Target, NAD kinase (nadK) from Syntrophomonas wolfei subsp. wolfei: MKIILVNNRFKENTEKKAQEIAGQLSALNVEVIIDNGLDEPYAGTVDFIMVLGGDGTMLRAARRYGQRAIPVLGVNMGTVGFLSNIEINELAEYLPLILREEYSLEARMMLEVAVFQQQSLLTRVFCLNELLLRSNSPRMLSFALEISGQKLEPYRGDGLIVSTTTGSTAYSLSAGGPIADPQLDAFIVTPVASHIINKRPLVVSPEREISLHLLEEREAIIGIDGQIKMDFGAENRVLIKRAPHPLLMVNLKAKPFFTSIDRSLQRQ

Starting antibody Fv, numbered sequentially along each chain: VH: EVQLVQSGAEVKKPGASVKVSCKASGYTFTSYAIHWVRQAPGQGLEWIGGINTYTGDTTYRRKFQGRVTMTADTSTSTVYMELSSLRSEDTAVYYCARDESWYDILTGYFDYWGQGTLVTVSS VL: DVQVTQSPSSLSASVGDRVTITCRSSQSLVYSEGNTYLSWYLHKPGKAPQLLIYDVSNRFSGVPDRFSGSGSGTDFTLTISSLQPEDFATYYCLQATHFPLTFGQGTKVEIK

Predicted complex (target, then binder):
């Protein structure tokens, strides 16, 4: 059995804990690959991914490995969040179930984001929570949103969020979007500080294609899961679709979404 | 306009504690982390730690672990840094700074800074 | 801790001069998806530091075109193409790829 162990090198002690867990797994004849974000993603075959950290560490794992249909377990290291399933002090208890593959899977929709310059594809990235288009200057943006070729009236404001339902409790929520059941597949399109009063958040079928481009020359940024930033200008366009594969999240311990909402958002 | 306004200068004796405030305005407070950086006389800039204003999670430089506590009050859009067991070496100007990172304080660029708070520790 | 060393520690220059400041890290600053968390700050006595360059080469909003950043891996450069009177200050680089965040020791740019 081969496992990728994704950790957050930035927080003190997570590197030491990752080495401890790798040692425990190796003693059980499990091959462990540690991914702390400093090297290229592991390209070989793997059976399971274990994420040690908070939602940010899970987002990185999802972008790197989410399209490979590998089970991903979130292990909480004391950070409040929505994407962990068990606590670090419970890992020894659940480890036999992991090794026997005695767990259920929950699928979470991902975004496929393609950025173009004129007609040329610059990059394609995957995203678990959201794409943010925002101004990179004191000036607001004027931009066009198209949904499956249907042009909406132009937007003016600080930007726009295109979120999955998983991302509905993140930046989209702070910008006024709805909380969505993460078992639903949908886009949530949330304006950021719109100067046009009738621009409300939209919930859009996952079968649609979403396109964004600027209507005038401005400095803007595309943000992916709050962790990847790309310059975006008047000669660029972004196309957003449902990714070919969902993230397959491991359930070992019941964590009902609706009964946990208030506790998970209490810090807002 | 993004602003970070800090509390006024403090004079403390060794062994005391100081609590410095940083009030944010002009942006969505919970969308950005706040870090603290200090500069002792004749020295460069030194990172102390940071707080995720959304989750309340903190990360501290090891030399300050156990002496520093950072908190955020979302109702007033204010971050506090408390440094205890003060020593003369803690005499410095303390800055709060906003981090462009939204989910974690793993990485950051400090785009807007507070005006600084002089903390003097002397017997 | 990752060491970040600036060179020179100080320099004297005239208005209109081209100024180059280097920042060398003891470890690679490349992170996930090719992100390189290296930024540059300007600091004047009695004022707060000001962000100039983030992500190696991106100018922050409102920063004049005379400021540019370059480099990769462990070696980075801030260039001021034509020094102006308001540019006499101390300059710092910051790495944020590795815990803990570490600043360079600073480069003081003085009027000749």
């Amino acid at each position: 059995m081969k496992i990728i162990l994704v950790n957050n090198r930035f927080k003190e002690n997570t590197e030491k804990k990752a080495q401890e867990i790798a040692g425990q797994l190796s003693a059980l004849n499990v091959e462990v690959i540690i991914d702390n974000g400093l090297d290229e993603p592991y390209a070989g075959t793997v059976d399971f991914i274990m994420v040690l950290g908070g939602d940010g560490t899970m987002l990185r794992a999802a972008r790197r490995y989410g399209q490979r249909a590998i089970p991903v377990l979130g292990v909480n290291m004391g950070t409040v969040g929505f994407l962990s399933n068990i606590e670090i002090n419970e890992l020894a208890e659940y480890l036999p179930l992991i090794l026997r593959e005695e767990y259920s899977l929950e699928a979470r929709m991902m975004l496929e984001v393609a950025v173009f310059q004129q007609q040329s594809l610059l990059t394609r990235v995957f995203c678990l929570n959201e794409l943010l288009l925002r101004s990179n200057s004191p000036r607001m943006l004027s931009f066009a949103l198209e949904i499956s070729g249907q042009k909406l009236e132009p937007y003016r404001g600080d930007g726009l969020i295109v979120s999955t339902t998983t991302g509905s409790t993140a930046y989209s929520l702070s910008a006024g979007g709805p909380i969505a059941d993460p078992q639903l597949d949908a886009f949530i399109v949330t304006p950021v500080a719109s100067h046009i009063i009738n621009k409300r958040p939209l919930v859009v079928s996952p079968e649609r294609e979403i396109s964004l481009h600027l209507l005038e020359e401005r400095e803007a940024i595309i943000g992916i899961d709050g962790q990847i930033k790309m310059d975006f200008g008047a000669e660029n366009r972004v196309l957003i679709k449902r990714a070919p594969h969902p993230l397959l999240m491991v359930n070992l311990k019941a964590k009902p979404f609706f009964t946990s909402i208030d506790r998970s958002l209490q810090r807002q | 306009e993004v602003q970070l306004v800090q509390s006024g200068a403090e004079v403390k004796k060794p062994g005391a504690s100081v609590k410095v405030s940083c009030k944010a305005s002009g942006y969505t407070f919970t969308s950005y982390a706040i870090h603290w950086v200090r500069q002792a006389p004749g020295q460069g800039l030194e990172w102390i730690g940071g707080i995720n204003t959304y989750t309340g999670d903190t990360t501290y430089r090891r030399k300050f672990q156990g002496r520093v506590t950072m908190t955020a009050d979302t109702s007033t859009s204010t971050v506090y840094m408390e440094l205890s067991s003060l020593r003369s070496e803690d005499t410095a100007v303390y800055y709060c700074a906003r981090d462009e990172s939204w989910y974690d304080i793993l990485t950051g660029y400090f785009d807007y800074w507070g005006q600084g708070t002089l903390v003097t520790v002397s017997s | 801790d990752v060491q970040v060393t600036q060179s020179p520690s100080s320099l004297s220059a005239s208005v209109g001069d081209r100024v180059t400041i280097t920042c060398r890290s003891s470890q690679s600053l490349v992170y996930s998806e090719g992100n390189t968390y290296l930024s540059w700050y300007l600091h004047k006595p009695g004022k707060a530091p000001q962000l100039l360059i983030y992500d190696v080469s991106n100018r922050f909003s409102g920063v004049p075109d005379r400021f540019s950043g370059s480099g990769s891996g462990t070696d980075f450069t801030l260039t001021i193409s034509s020094l102006q009177p308001e540019d006499f200050a101390t300059y710092y680089c910051l790495q944020a790829t590795h815990f803990p965040l570490t600043f360079g020791q600073g480069t003081k740019v003085e009027i000749k």

All structures and binding outcomes here are computational predictions, not measurements.

## Mutant 1

With heavy-chain G56W, E100Y and W102Y and light-chain Y31W, predicted affinity falls sharply. The swaps remove heavy-chain E100, salt-bridged to target R134 and K229, and light-chain Y31, hydrogen-bonded to target R60. The mutant cannot be placed reliably, so its contacts are unknown and no single swap can be blamed.

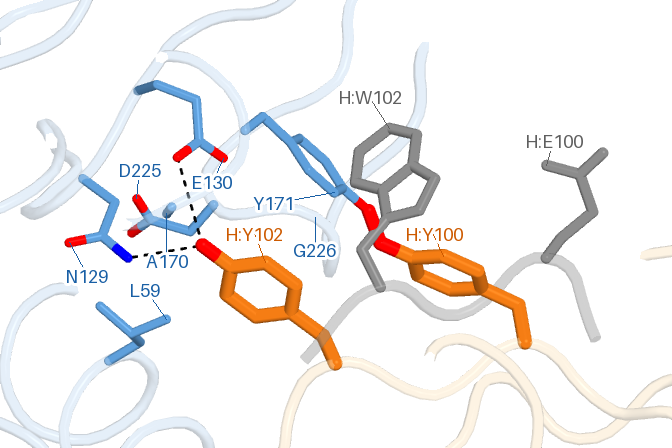
Heavy-chain W102Y and E100Y (old side chains gray, new orange) with target residues including N129, E130 and Y171 (blue). Only one of the repeated predictions is pictured each time, with dashes for its possible hydrogen bonds; the description keeps to bonds found in a majority of the models.

## Mutant 2

Heavy-chain S31Q and Y54D with light-chain S61I and F99I are predicted to be tolerated, without gain. Heavy-chain D54 trades hydrogen bonds to target T169 and Q268 for a salt bridge to R267, and heavy-chain Q31 exchanges target Y171 for S174. Light-chain I61 rests against target N136–P138, while light-chain I99 still meets target F10. These exchanges seem to cancel, and the starting Fv remains the working design.

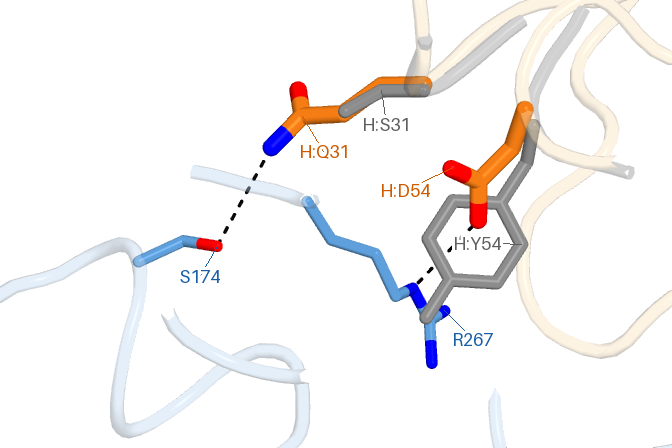
Heavy-chain Y54D and S31Q with target S174 and R267, the old binder overlaid on the new pose.

## Mutant 3

Heavy-chain S31D, T59Y, W102Y and I105Y with light-chain N58T raise predicted affinity greatly. Heavy-chain Y102 keeps the tryptophan's contacts with target Y171 and G226, adds L59, A170 and D225, and hydrogen-bonds to N129 and E130. It takes over this partly polar site from heavy-chain Y103, which now lies against target D55.

Heavy-chain Y105 bonds to the target Q227 backbone, which an isoleucine side chain cannot do, and heavy-chain Y59 meets the ring of target F10. Heavy-chain D31 and light-chain T58 make little contact. The tyrosines plausibly drive the gain, though none is tested alone. All five swaps enter the working design.

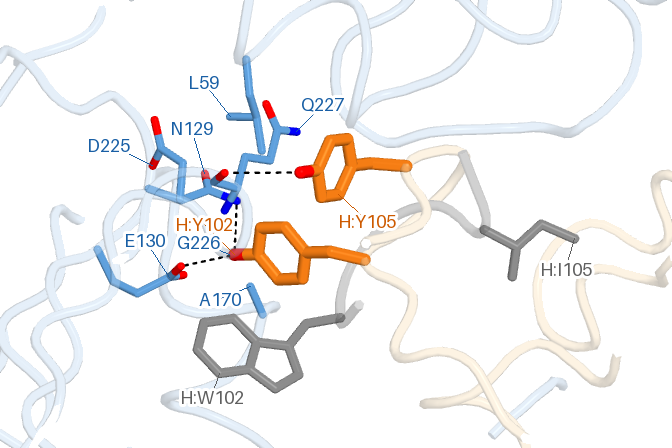
Heavy-chain W102Y and I105Y with target residues including N129, E130 and Q227.

## Mutant 4

Predicted affinity is lower with heavy-chain Y109V and light-chain H98K. Valine cannot keep the tyrosine's hydrogen bond to target K229. Lysine gives up the histidine's contact with target L38 and brings positive charge near target R9, which loses contacts with light-chain Y37 and A96. Either swap could be responsible, and neither is kept.

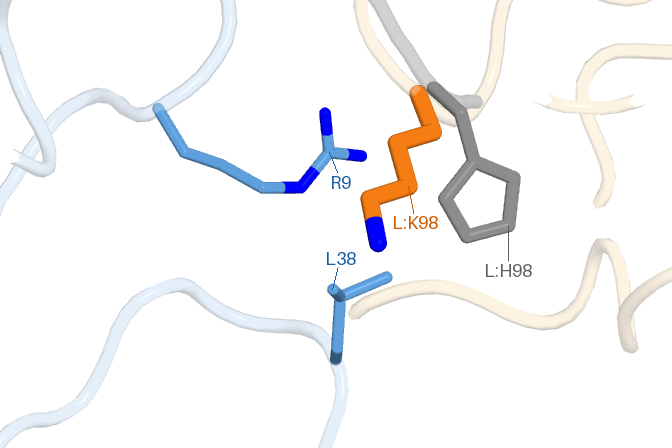
Light-chain H98K with target R9 and L38.

## Mutant 5

After heavy-chain Y105P and light-chain Y31I, the modelled interface deteriorates severely. Proline loses the bond to target Q227 and may distort CDR-H3. Light-chain Y31 spans target R9, N36–L38 and R60, with hydrogen bonds to the target backbone, whereas isoleucine retains only L38. The binder also shifts on the target, and both swaps are dropped.

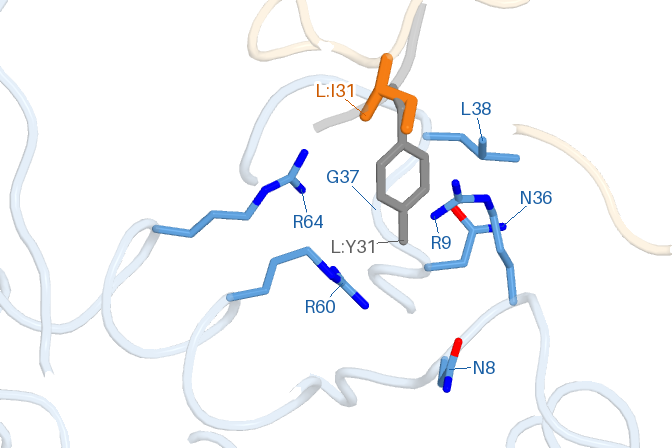
Light-chain Y31I with target residues including R9, N36, L38 and R60.

## Mutant 6

Heavy-chain S101P and T107S together are predicted to be damaging. Both original residues only graze the target, but the salt bridge from neighbouring heavy-chain E100 to target K229 disappears, as does the backbone bond from heavy-chain Y54 to target R267. Proline may constrain the loop unfavorably. The working design is unchanged.

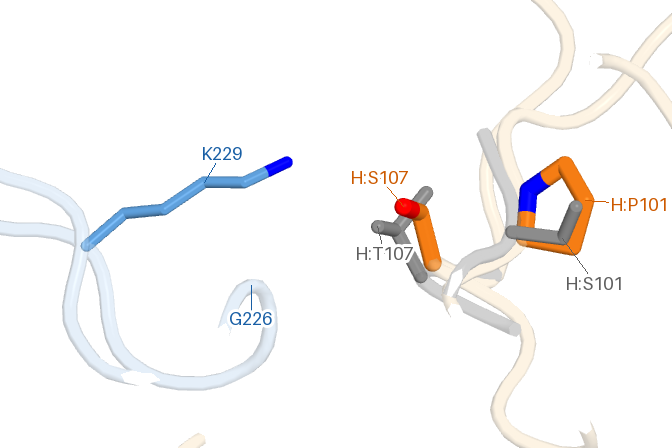
Heavy-chain T107S and S101P with target G226 and K229.

## Mutant 7

Pairing heavy-chain H35N with T107S makes predicted affinity slightly higher. Serine hydrogen-bonds to target K229, which threonine only brushes, while heavy-chain position 35 has no stable target contact with either residue. This points to proline as the likelier problem in mutant 6. Both swaps are carried forward.

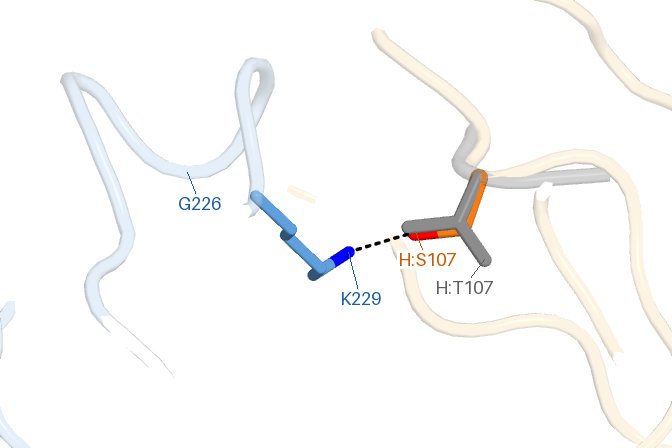
Heavy-chain T107S with target G226 and K229.

## Mutant 8

With heavy-chain N35H and light-chain L101R, predicted affinity falls. Leucine offers target F10 a nonpolar surface, and the charged arginine loses that contact. The backbone bond from heavy-chain D104 to target N8 also goes. Arginine is the likelier cause, although the reversion may contribute indirectly. Neither swap is retained.

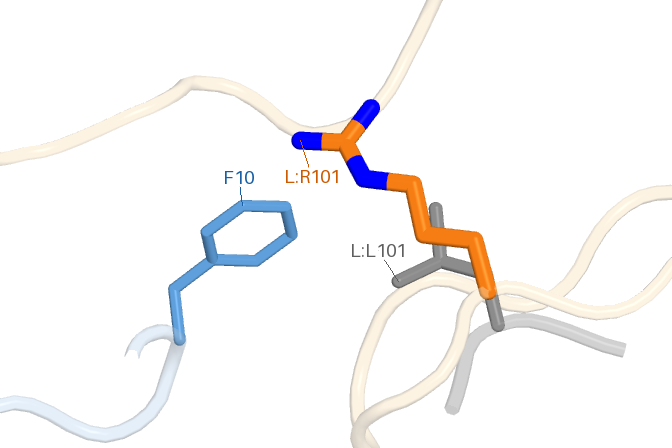
Light-chain L101R with target F10.

## Mutant 9

Heavy-chain Y103F with light-chain F60L and S61T leaves predicted affinity about level. Phenylalanine keeps target D55 and adds nonpolar contact with L59 and A170. Light-chain T61 hydrogen-bonds to target N136, while light-chain position 60 stays off the interface. Losses elsewhere, including a bond from heavy-chain D104 to target N8, may offset these gains. The working design stands.

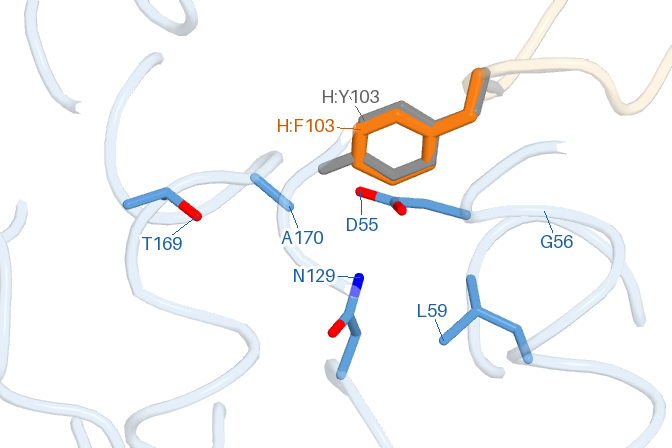
Heavy-chain Y103F with target residues including D55, L59 and A170.

## Mutant 10

Heavy-chain Y103F plus light-chain H98Y is predicted to be tolerated, with no advantage. Phenylalanine again reaches target L59 and A170, and tyrosine lies against target L38 much as histidine does. Neither swap is adopted.

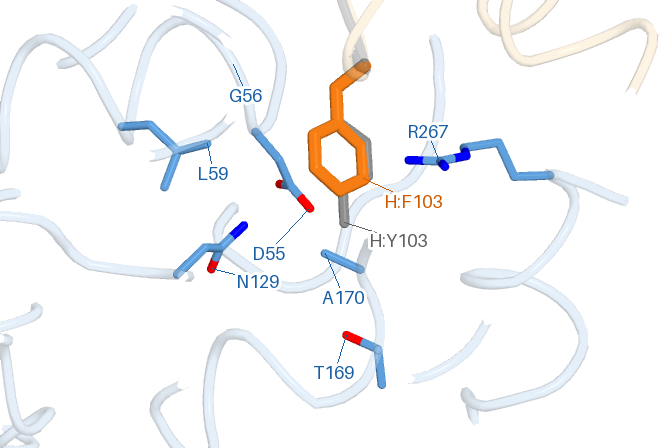
Heavy-chain Y103F with target residues including D55, L59, A170 and R267.

## Mutant 11

Predicted affinity hardly moves with heavy-chain N35H and Y103F. Histidine makes no lasting target contact, and phenylalanine touches target A170 as well as D55. Taken with mutants 9 and 10, this suggests that the hydroxyl of heavy-chain Y103 is dispensable. The working design stays as it is.

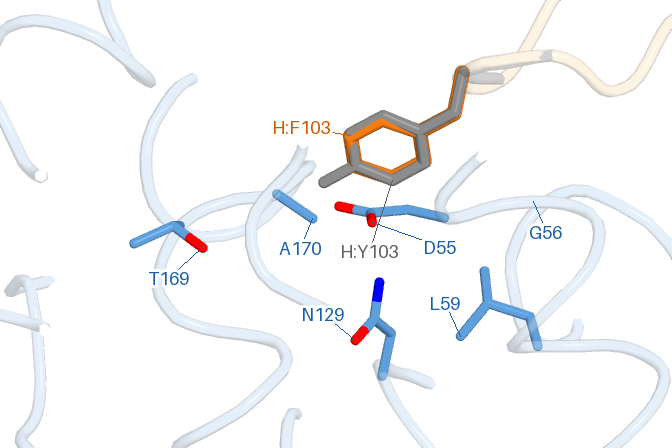
Heavy-chain Y103F with target residues including D55 and A170.

## Mutant 12

With heavy-chain D31S and N35H and light-chain N35S and T58R, the modelled interface improves slightly. Where threonine only skims the target, the longer light-chain R58 forms a salt bridge to target D231 and bonds to the K229 backbone. This may outweigh the bond to target Q227 lost with light-chain N35. Neither heavy-chain reversion makes stable contact. All four swaps join the working design.

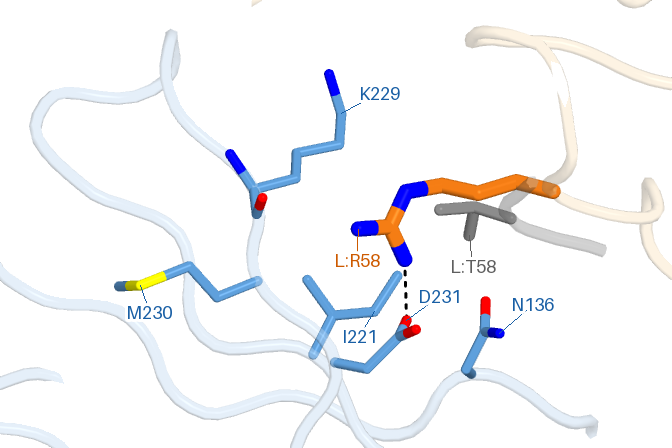
Light-chain T58R with target residues including K229 and D231.

## Mutant 13

Heavy-chain D104F with light-chain D55W is predicted to be severely damaging. Heavy-chain D104 hydrogen-bonds to target N8 and T57 and to the backbone of G54, G56 and T57, a glycine-rich turn well suited to a small carboxylate. Light-chain D55 pairs with target K229. Bulky aromatics probably cannot fill either role, but the mutant has no reliable modelled placement and the two effects cannot be separated. Both swaps are discarded.

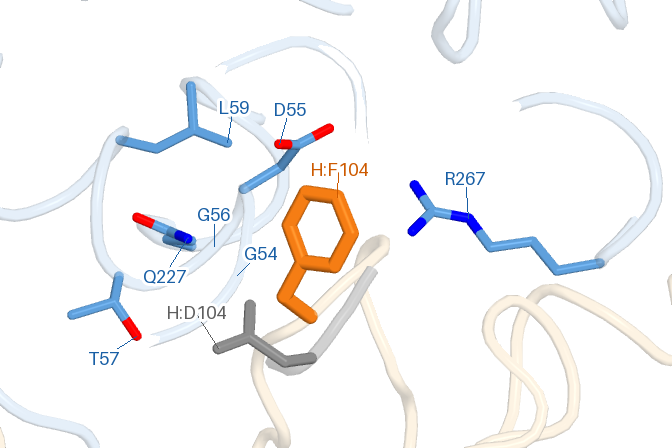
Heavy-chain D104F with target residues including G54, G56 and T57.

## Mutant 14

Light-chain H98L alone leaves predicted affinity essentially unchanged. Leucine preserves the contact with target L38, as tyrosine does and lysine does not, so this position seems to need a packing surface more than histidine itself. The swap is not kept.

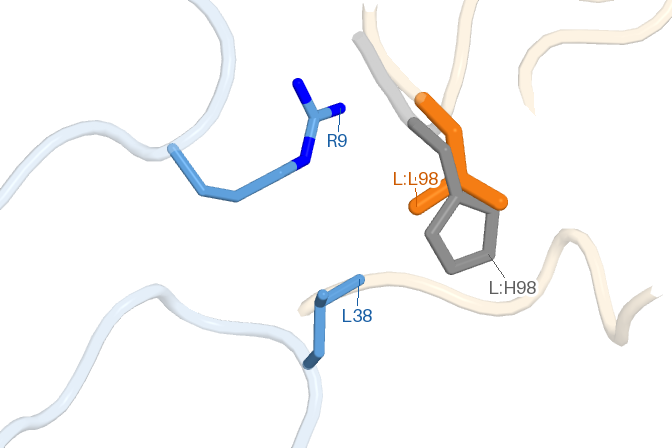
Light-chain H98L with target R9 and L38.

## Final design

Mutant 12 is the best design overall, with far higher predicted affinity than the start. It carries heavy-chain T59Y, W102Y, I105Y and T107S and light-chain N35S and N58R.

Final sequence: VH: EVQLVQSGAEVKKPGASVKVSCKASGYTFTSYAIHWVRQAPGQGLEWIGGINTYTGDTYYRRKFQGRVTMTADTSTSTVYMELSSLRSEDTAVYYCARDESYYDYLSGYFDYWGQGTLVTVSS VL: DVQVTQSPSSLSASVGDRVTITCRSSQSLVYSEGSTYLSWYLHKPGKAPQLLIYDVSRRFSGVPDRFSGSGSGTDFTLTISSLQPEDFATYYCLQATHFPLTFGQGTKVEIK

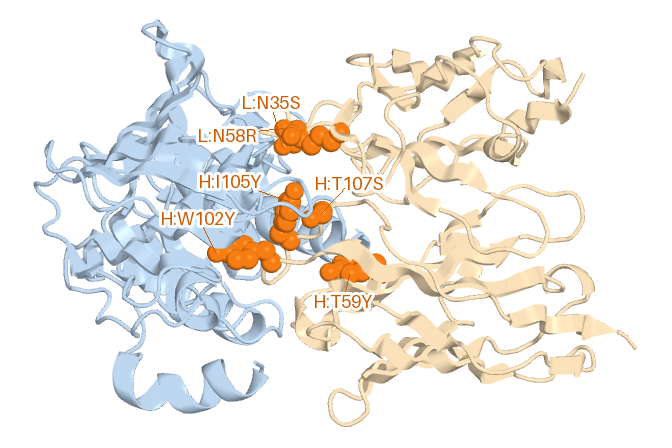
The final complex, with the target pale blue, the binder pale orange and side chains that differ from the start as orange spheres.

## What the predictions favor

Because most swaps come in groups, these preferences are inferences. In the heavy chain, the predictions favor tyrosine at 102 to reach target N129 and E130, aspartate at 104 for the target G54–T57 turn, and tyrosine at 105 for the target Q227 backbone. Heavy-chain position 103 accepts tyrosine or phenylalanine.

Target F10 suits aromatic or aliphatic neighbours at heavy-chain 59 and 106 and light-chain 99 and 101. Light-chain 31 favors tyrosine between target R9 and R60, and light-chain 98 an uncharged side chain against target L38. Light-chain D55 and R58 supply complementary charges for target K229 and D231.

The predictions argue against proline at heavy-chain 101 or 105, positive charge at light-chain 98 or 101, loss of the tyrosines at light-chain 31 and heavy-chain 109, and bulky aromatics in place of heavy-chain D104 and light-chain D55.